Engineer: The target is the NIF system FeS cluster assembly NifU N-terminal domain-containing protein from unclassified Candidatus Hydrogenedentes.

Target sequence: MNYGSGVEKWVSKAHARKELDRVDGCFEGVNPVCGDSLRFEVKITEGRITGLRWKGYGCPPTLAAAEIITTLAEEKKITELSDITFERIFSELPNLPETSRHAVELALEVFQKAIGNILEGRHCAVTKNLGKLQ

Starting minibinder: SSWLFKGIMRMVERIEKSKESAMEKLKKILEIVRDFKFDKEEKKIMKERLDRMYANANDDEKKLVDEMFEILNQ

Predicted structure:
Amino acid sequence: MNYGSGVEKWVSKAHARKELDRVDGCFEGVNPVCGDSLRFEVKITEGRITGLRWKGYGCPPTLAAAEIITTLAEEKKITELSDITFERIFSELPNLPETSRHAVELALEVFQKAIGNILEGRHCAVTKNLGKLQ
Amino acid sequence: SSWLFKGIMRMVERIEKSKESAMEKLKKILEIVRDFKFDKEEKKIMKERLDRMYANANDDEKKLVDEMFEILNQ
């Protein structure tokens, strides 16, 4: 399926990142219709994102959006993230099909909720092999 | 308003409830006001909160609160 040149570009840039030594906020989201899943994990040092990592199973637009978000957000102050919006991510994905917009919405929502957990002082759960959930 | 604003205000609330001195709390809140870009509605909400901080502040603390008002009034 052709998702456009932007998706191809960003999927080709996507790469595994080292497990964070500390996770200050995280969130995992699942699209209940298609079963796509995405998790963001965030480390904050002195108000700045010093670790940002995602893991996902899903269609190429979800993975592309996750990589775009990571590139825009890493090394930023947590207070500077307001411009990471659907429109900003979408601008990196020319000719994205209408049926694929929900994948971008999922990626953005998961990221926003991971950041929101940090700002609101909530902790996250991690899987057994990446951390023990309680 | 931005998707961050509710989280930012929760962080301000946690600072206000912390065990630090009033001056240390205000310094941390000032950094947030310097760094975060408030829209028109968000400025109104933050100014209402600053009014309460000002009412309870000593002279040195009032200087920090005044600086926050100046930033928000730009």
């Amino acid at each position: 399926m052709n998702y456009g040149s932007g998706v191809e570009k960003w999927v080709s840039k996507a790469h595994a990142r080292k497990e964070l030594d500390r996770v200050d906020g995280c969130f995992e989201g699942v699209n209940p219709v298609c079963g796509d899943s995405l998790r963001f994990e965030v480390k904050i040092t002195e108000g700045r994102i010093t670790g940002l990592r995602w893991k996902g199973y899903g269609c190429p637009p979800t993975l592309a959006a996750a990589e775009i978000i990571t590139t825009l957000a890493e090394e930023k102050k947590i207070t500077e993230l307001s411009d990471i919006t659907f429109e900003r991510i979408f601008s990196e994905l020319p000719n994205l099909p209408e049926t694929s917009r929900h994948a971008v919405e999922l990626a953005l929502e998961v990221f926003q909720k991971a950041i929101g957990n940090i700002l609101e002082g909530r902790h996250c759960a991690v899987t057994k092999n990446l951390g023990k959930l309680q | 308003s931005s998707w961050l604003f509710k989280g930012i205000m929760r962080m301000v609330e946690r600072i206000e409830k912390s065990k630090e001195s009033a001056m240390e709390k205000l310094k941390k809140i000032l950094e947030i006001v310097r760094d975060f870009k408030f829209d028109k509605e968000e400025k109104k909400i933050m100014k209402e909160r600053l009014d309460r901080m000002y009412a309870n502040a000593n002279d040195d603390e009032k200087k920090l609160v005044d600086e926050m008002f100046e930033i928000l009034n730009q």

Analyst: The structures and binding effects are all computed predictions, so they may be mistaken.

Engineer: In round one, imagine changing only the binder's Met11 to Lys. How would affinity compare?

Analyst: Predicted affinity is far lower. Met11, on the binder's first helix, rests against the target's Leu119, and with Lys the complex can't be placed reliably. A charged tip is probably a poor partner for that nonpolar side chain.

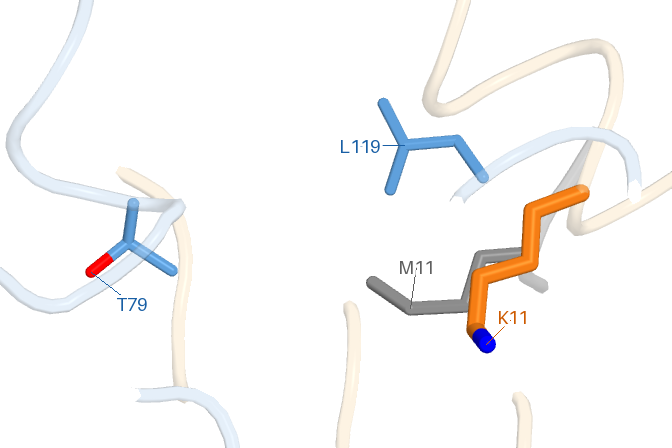
Met11 to Lys near target Thr79 and Leu119, with the old side chain gray, the new one orange and target residues blue. The close-ups each come from a single predicted structure, whose polar contacts are dashed; a bond that most other predictions lack is treated as absent in the text.

Engineer: Assess whether Met11 to Arg, Asp35 to Asn and Phe36 to Val together damage binding.

Analyst: They do; predicted binding suffers badly, and no dependable pose emerges. Arg again brings charge toward target Leu119. Asn can't keep the salt bridge from Asp35, on the second helix, to target Lys77, and Val shortens the loop residue that touches target Thr79. Any of these could contribute.

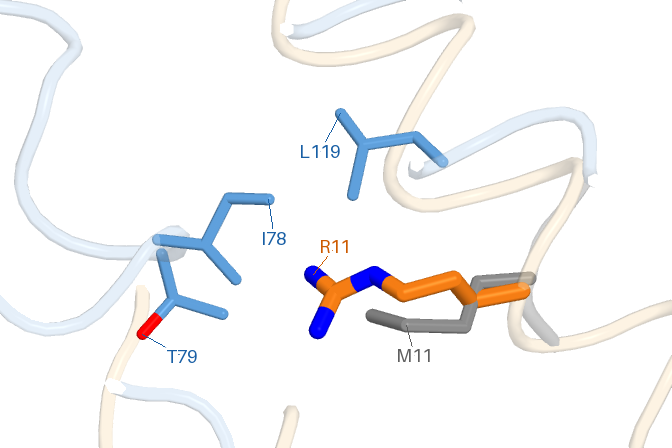
Met11 to Arg, overlaid on the earlier pose, with target Ile78, Thr79 and Leu119.

Engineer: Is the binder improved by Met53 to Ile?

Analyst: It appears not; predicted binding is about the same. Position 53 is on the third helix, where neither residue makes lasting contact with the target. The starting design remains the parent sequence.

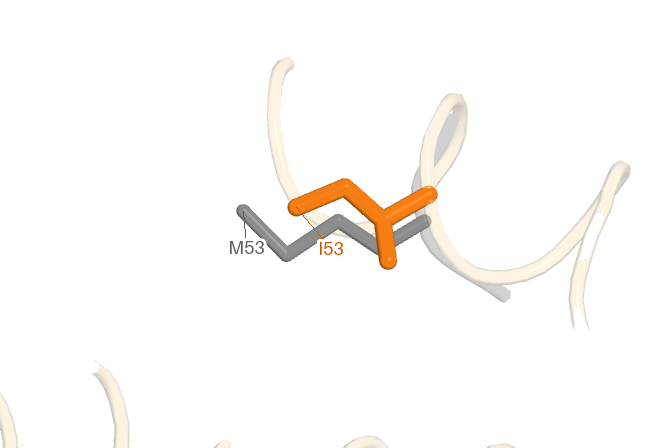
Met53 to Ile, with no target residue near enough to draw.

Engineer: Suppose the only difference is Ile8 to Met. How does affinity compare?

Analyst: It is predicted to be much lower. Ile8 on the first helix lies against target Thr79, while the Met variant has no trustworthy pose. Both are nonpolar, so the compact, branched shape of Ile may be what matters.

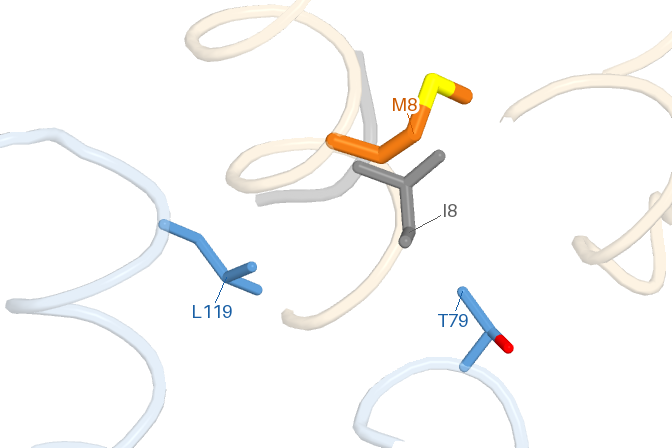
Ile8 to Met beside target Thr79 and Leu119.

Engineer: Does Phe36 to Arg harm binding?

Analyst: It does, severely, in the prediction. The binder's Phe36 covers target Thr79, and with Arg the binding arrangement becomes uncertain. A charged group that needs water or polar partners is probably a poor substitute for that ring.

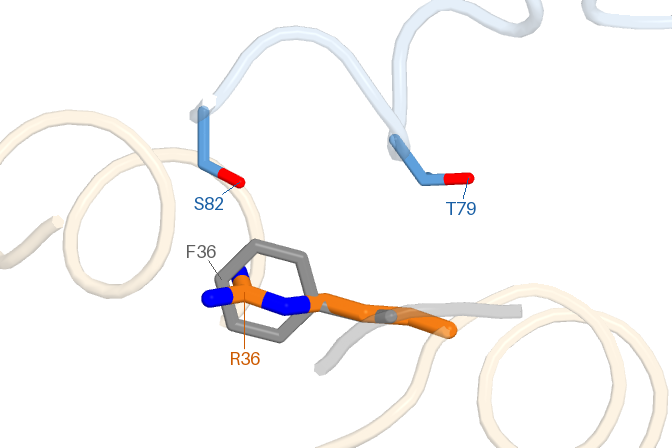
Phe36 to Arg beside target Thr79 and Ser82.

Engineer: Is Ser2 to Trp an improvement?

Analyst: Apparently not; predicted binding worsens. Ser2, in the loop before the first helix, only grazes target Ser82, yet Trp leaves the pose in doubt. Crowding is possible, but so light a contact doesn't explain the result.

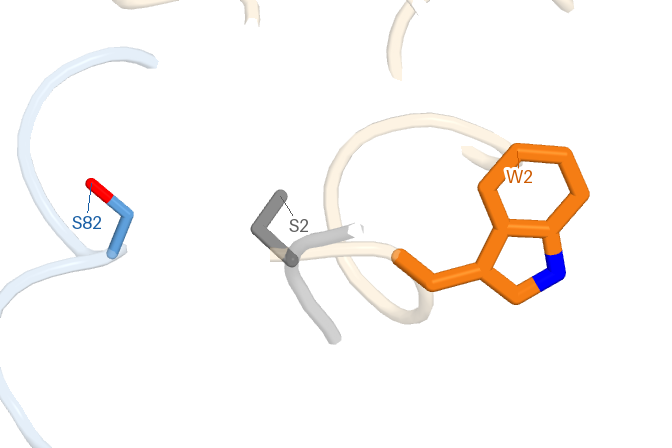
Ser2 to Trp next to target Ser82.

Engineer: Picture Leu4 to Glu, Gly7 to Thr and Arg10 to Lys together. Where does affinity land?

Analyst: Far below the parent sequence's, by prediction, with no reliable pose. All are on the first helix: Leu4 meets target Leu81 and Ser82, Gly7 brushes Leu119, and Arg10 leans on Glu120. Glu adds charge at a partly nonpolar site and Thr adds bulk, but this round can't separate the effects.

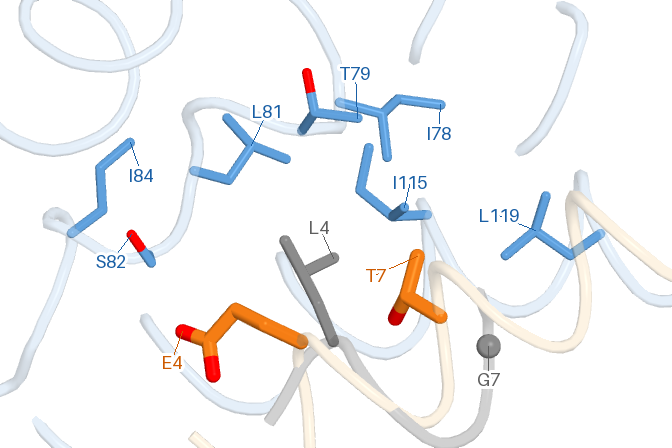
Leu4 to Glu and Gly7 to Thr, with target residues including Leu81, Ser82, Ile115 and Leu119.

Engineer: Assess whether Leu4 to Tyr, Ile8 to Glu and Asp35 to Ala damage binding.

Analyst: They do; computed binding falls sharply and no convincing complex forms. Tyr brings a large ring to the site at target Leu81 and Ser82, Glu replaces a nonpolar contact with Thr79, and Ala gives up the salt bridge to Lys77. The blame can't be divided.

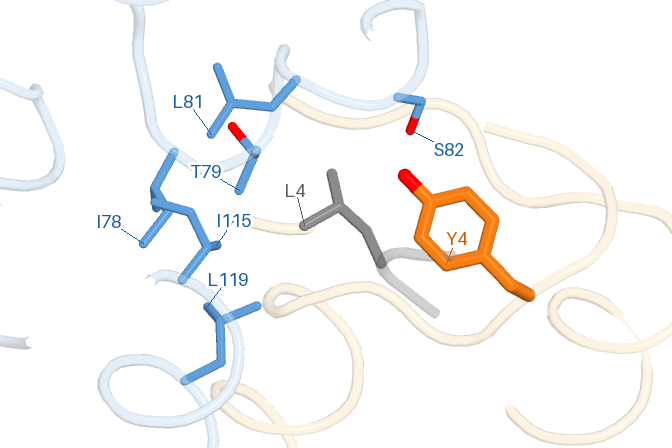
Leu4 to Tyr, overlaid on the earlier pose, with target residues including Thr79, Leu81 and Ser82.

Engineer: Is the binder improved by Leu4 to Glu alone?

Analyst: It appears not; predicted binding is far worse, again without a settled pose. This substitution is therefore enough by itself to cause a large loss. Burying a carboxylate where Leu4 meets target Leu81 and Ser82 is likely costly.

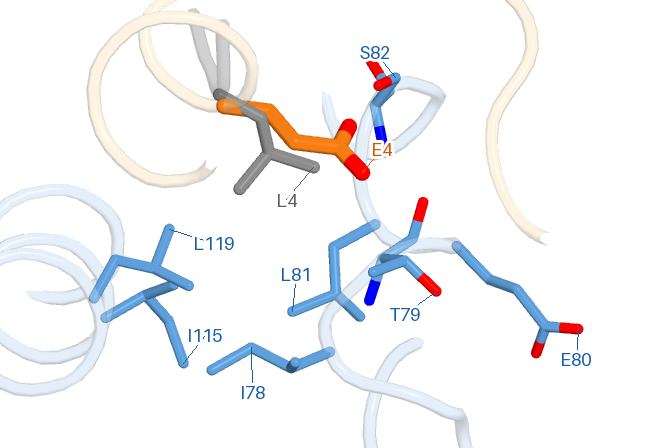
Leu4 to Glu, overlaid on the earlier pose, with target residues including Glu80, Leu81 and Ser82.

Engineer: Imagine Gly7 to Glu, Met11 to Ala and Lys28 to Arg. How would affinity compare?

Analyst: Predicted affinity is higher, and this becomes the parent sequence. Where Gly7 only skimmed target Leu119, Glu7 lies against Gln112 and Gly116 and forms a salt bridge with Lys113. Ala11 keeps the Leu119 contact and adds Glu120. On the second helix, Lys28 had no stable partner, but Arg28 hydrogen bonds to the backbone of target Glu120.

The pose also shifts. The binder's Arg14 trades its hydrogen bond to the Leu119 backbone for a salt bridge with Glu120, and Phe36 reaches target Ile78. Meanwhile, Leu4 leaves target Leu81, Ile8 leaves Thr79, and Arg10 approaches the like-charged Lys113. The smaller Ala may let the helix reseat, though no single substitution can take the credit.

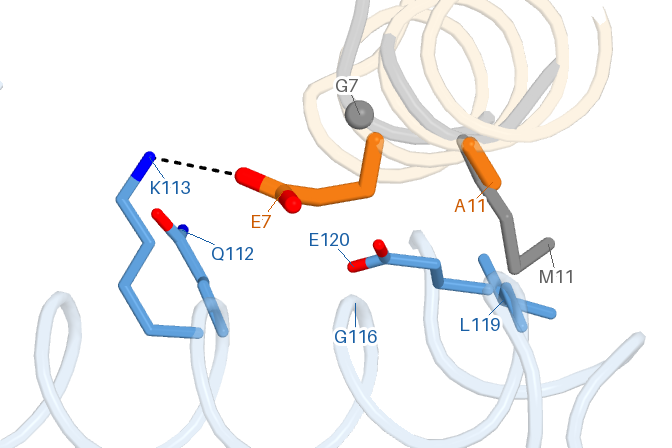
Gly7 to Glu and Met11 to Ala, with the old binder overlaid on the new pose, near target Gln112, Lys113, Gly116, Leu119 and Glu120.

Engineer: Do Trp3 to Asn, Arg14 to His and Asp35 to Leu hurt binding?

Analyst: They do; the predicted loss is large and the pose unresolved. Trp3, on the first helix, nestles among target Leu81, Ser82, Phe111, Gln112 and Ile115 and hydrogen bonds to the Ile84 backbone. Asn is too small to fill that space. His, shorter and mostly neutral, is unlikely to keep Arg14's salt bridge with target Glu120. Asp35 by now only brushes target Thr79. I suspect the first two substitutions, but neither is isolated.

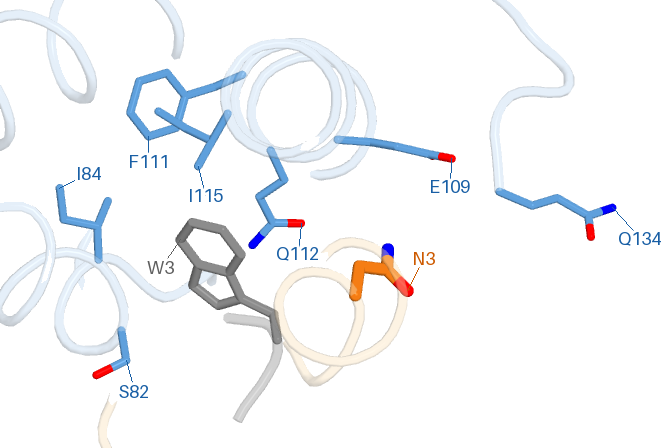
Trp3 to Asn, with target residues including Ser82, Ile84, Phe111, Gln112 and Ile115.

Engineer: Is the binder improved by Phe36 to Met?

Analyst: It appears so, by a large predicted margin, and Met36 is carried forward. Phe36 touches target Ile78, Thr79 and Leu119. Met keeps Ile78 and Leu119, while the binder's neighboring Lys37 settles onto Thr79. A flexible nonpolar chain may fit this patch better than a rigid ring and let the loop close in.

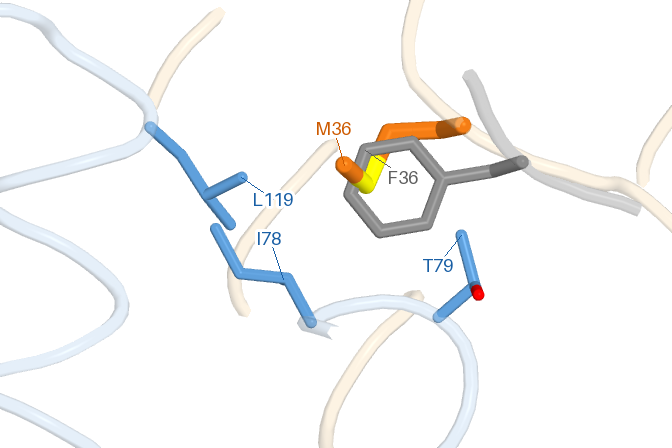
Phe36 to Met with target Ile78, Thr79 and Leu119.

Engineer: How would affinity compare with Met36 to Ile as the only change?

Analyst: It is expected to be lower. Ile only grazes target Ile78, Thr79 and Leu119, and the binder's Leu4 and Lys37 both lose touch with Thr79. Being nonpolar seems insufficient here; the shorter, branched Ile probably lacks Met's reach.

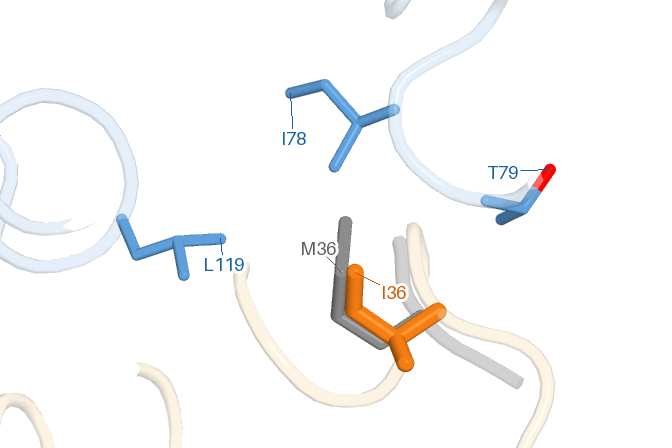
Met36 to Ile with target Ile78, Thr79 and Leu119.

Engineer: Assess whether Asp35 to Leu alone damages binding.

Analyst: It doesn't; predicted binding improves, and Leu35 joins the parent sequence. Asp hardly touches target Thr79, whereas Leu sits against Ile78. The binder's Ile32 also gains target Leu119, though Leu4 loses Ile78. Leu plausibly extends the nonpolar patch beside Met36. This also suggests that the loss in round eleven came from the changes at Trp3, Arg14 or both.

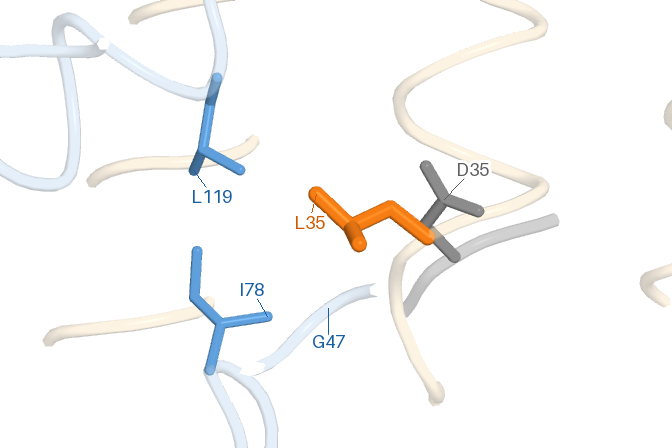
Asp35 to Leu with target Gly47, Ile78 and Leu119.

Engineer: Does Glu7 to Leu make a better binder?

Analyst: It appears not; modelled binding weakens. Leu keeps Glu7's contacts with target Gln112 and Gly116 and adds Ile115. However, the binder's Trp3 loses Ile115, Ile32 loses Leu119, and Leu35 loses Ile78. The new contact seems to come at the expense of packing elsewhere, and Leu offers no charge to complement nearby target Lys113.

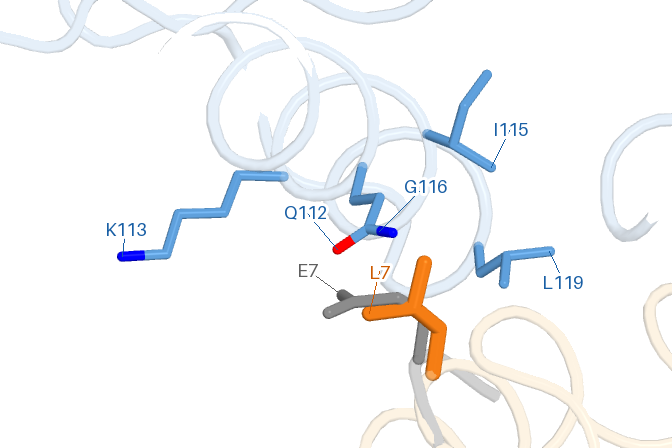
Glu7 to Leu with target Gln112, Lys113, Ile115, Gly116 and Leu119.

Engineer: Imagine Arg14 to Lys, Ile32 to Leu and Met36 to Phe together. What happens to affinity?

Analyst: It is predicted to drop. Lys14 still touches target Glu120 but loses the salt bridge, while remaining near the like-charged Arg122. Leu32, on the second helix, keeps target Leu119. Phe36 touches Ile78, Thr79 and Leu119, as Met36 does in this parent sequence, but the binder's Lys37 comes off Thr79. The missing salt bridge and the returning ring are both plausible causes.

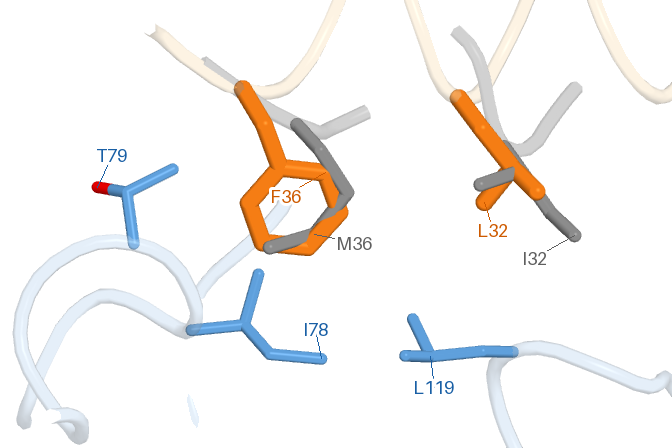
Met36 to Phe and Ile32 to Leu with target Ile78, Thr79 and Leu119.

Engineer: Do Leu4 to Met, Glu7 to Gln and Arg28 to Ser damage binding?

Analyst: They do; predicted binding suffers. Position 4 moves from target Thr79 and Ser82 to Leu81 and Ile115. Gln7 keeps the contacts with Gln112 and Gly116 but has no charge. Ser28 loses Arg's hydrogen bond to the Glu120 backbone, presumably being too short. Their separate shares are unknown.

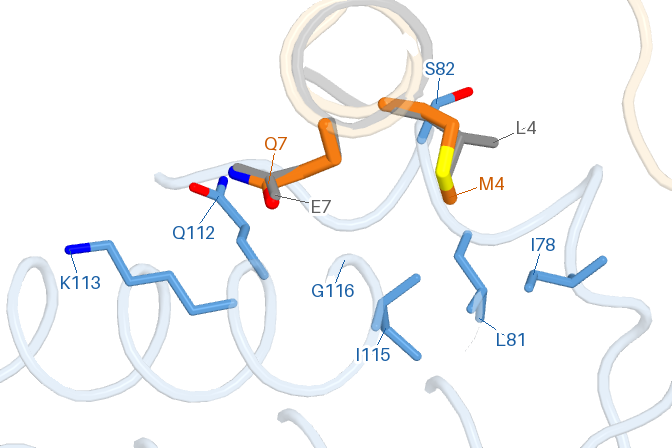
Leu4 to Met and Glu7 to Gln, with target residues including Leu81, Ser82, Gln112, Ile115 and Gly116.

Engineer: Is the binder improved by Glu7 to Ser, Arg28 to Tyr and Met36 to Glu?

Analyst: It appears not; predicted binding is much worse, with no credible pose. Ser has less reach toward target Gln112 and Gly116, and Tyr may not reproduce Arg28's bond to the Glu120 backbone. Glu36 brings charge to the largely nonpolar patch of Ile78, Thr79 and Leu119. That looks especially unfavorable, though it isn't tested alone.

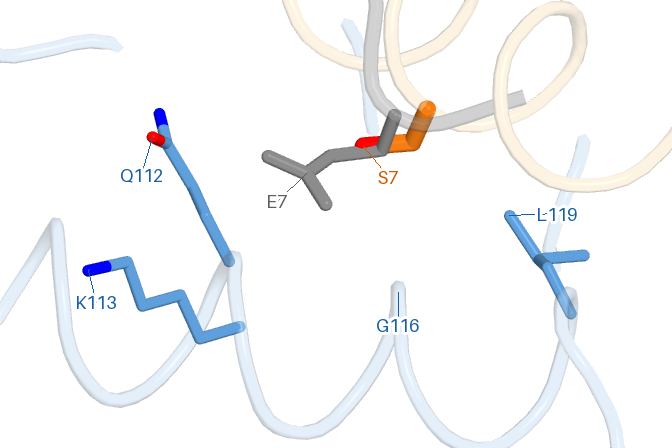
Glu7 to Ser with target Gln112, Lys113, Gly116 and Leu119.

Engineer: Suppose we combine Ile8 to Val, Met36 to Phe and Gln74 to Asn. How does affinity compare?

Analyst: Predicted affinity is far lower. Val8 still touches target Leu119, as Ile8 now does, and position 74 at the binder's tail has no lasting target contact either way. Phe36 keeps Met's partners, but the binder's Lys37 again loses target Thr79. That fits the earlier preference for Met, although these contacts don't explain the size of the drop.

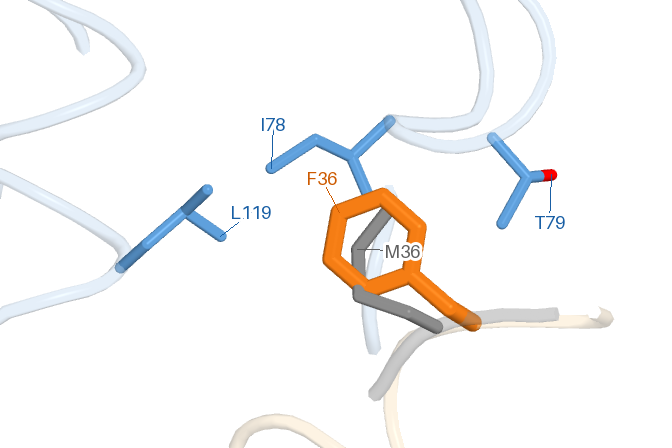
Met36 to Phe with target Ile78, Thr79 and Leu119.

Engineer: Which design is best overall?

Analyst: The one from round fourteen, carrying Gly7 to Glu, Met11 to Ala, Lys28 to Arg, Asp35 to Leu and Phe36 to Met. It is predicted to bind far better than the start, with a confidently modelled interface.

Final sequence: SSWLFKEIMRAVERIEKSKESAMEKLKRILEIVRLMKFDKEEKKIMKERLDRMYANANDDEKKLVDEMFEILNQ

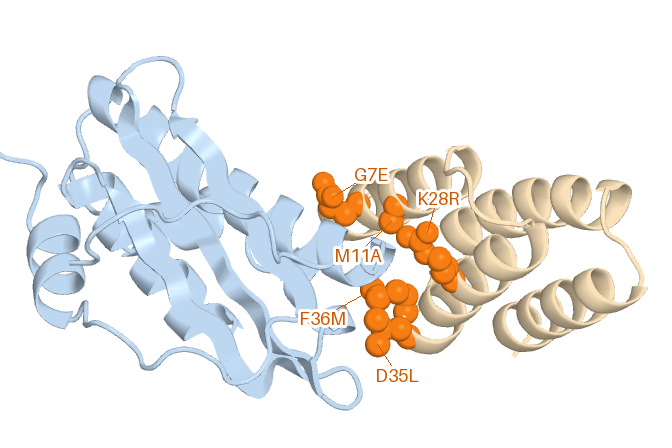
The final complex, with the target pale blue, the binder pale orange and side chains that differ from the start as orange spheres.

Engineer: What does this target want from a binder?

Analyst: The predictions favor nonpolar coverage of two areas. At one, the binder's Trp3 lies among target Leu81, Phe111 and Ile115 and bonds to the Ile84 backbone, with Leu4 alongside on Thr79 and Ser82. At the other, around target Ile78 and Leu119, the binder presents Ile8, a small Ala11, Ile32, Leu35 and Met36. The long, flexible Met fares better than Phe or Ile, with Lys37 beside it on Thr79.

Around these areas, the favored design uses long polar side chains: Glu7 along target Gln112 and Gly116, Arg14 paired with Glu120, and Arg28 reaching that residue's backbone. Support for the arginines, Ala11 and Trp3 comes from contacts and combined substitutions, so their individual value is less certain.

The predictions argue against Glu at binder position 4, positive charge at 11 or 36, Trp at 2, Met at 8 and Leu at 7, though most of these were tried only on the starting design. Nonpolar side chains seem to help when their shape fits and the neighboring contacts survive.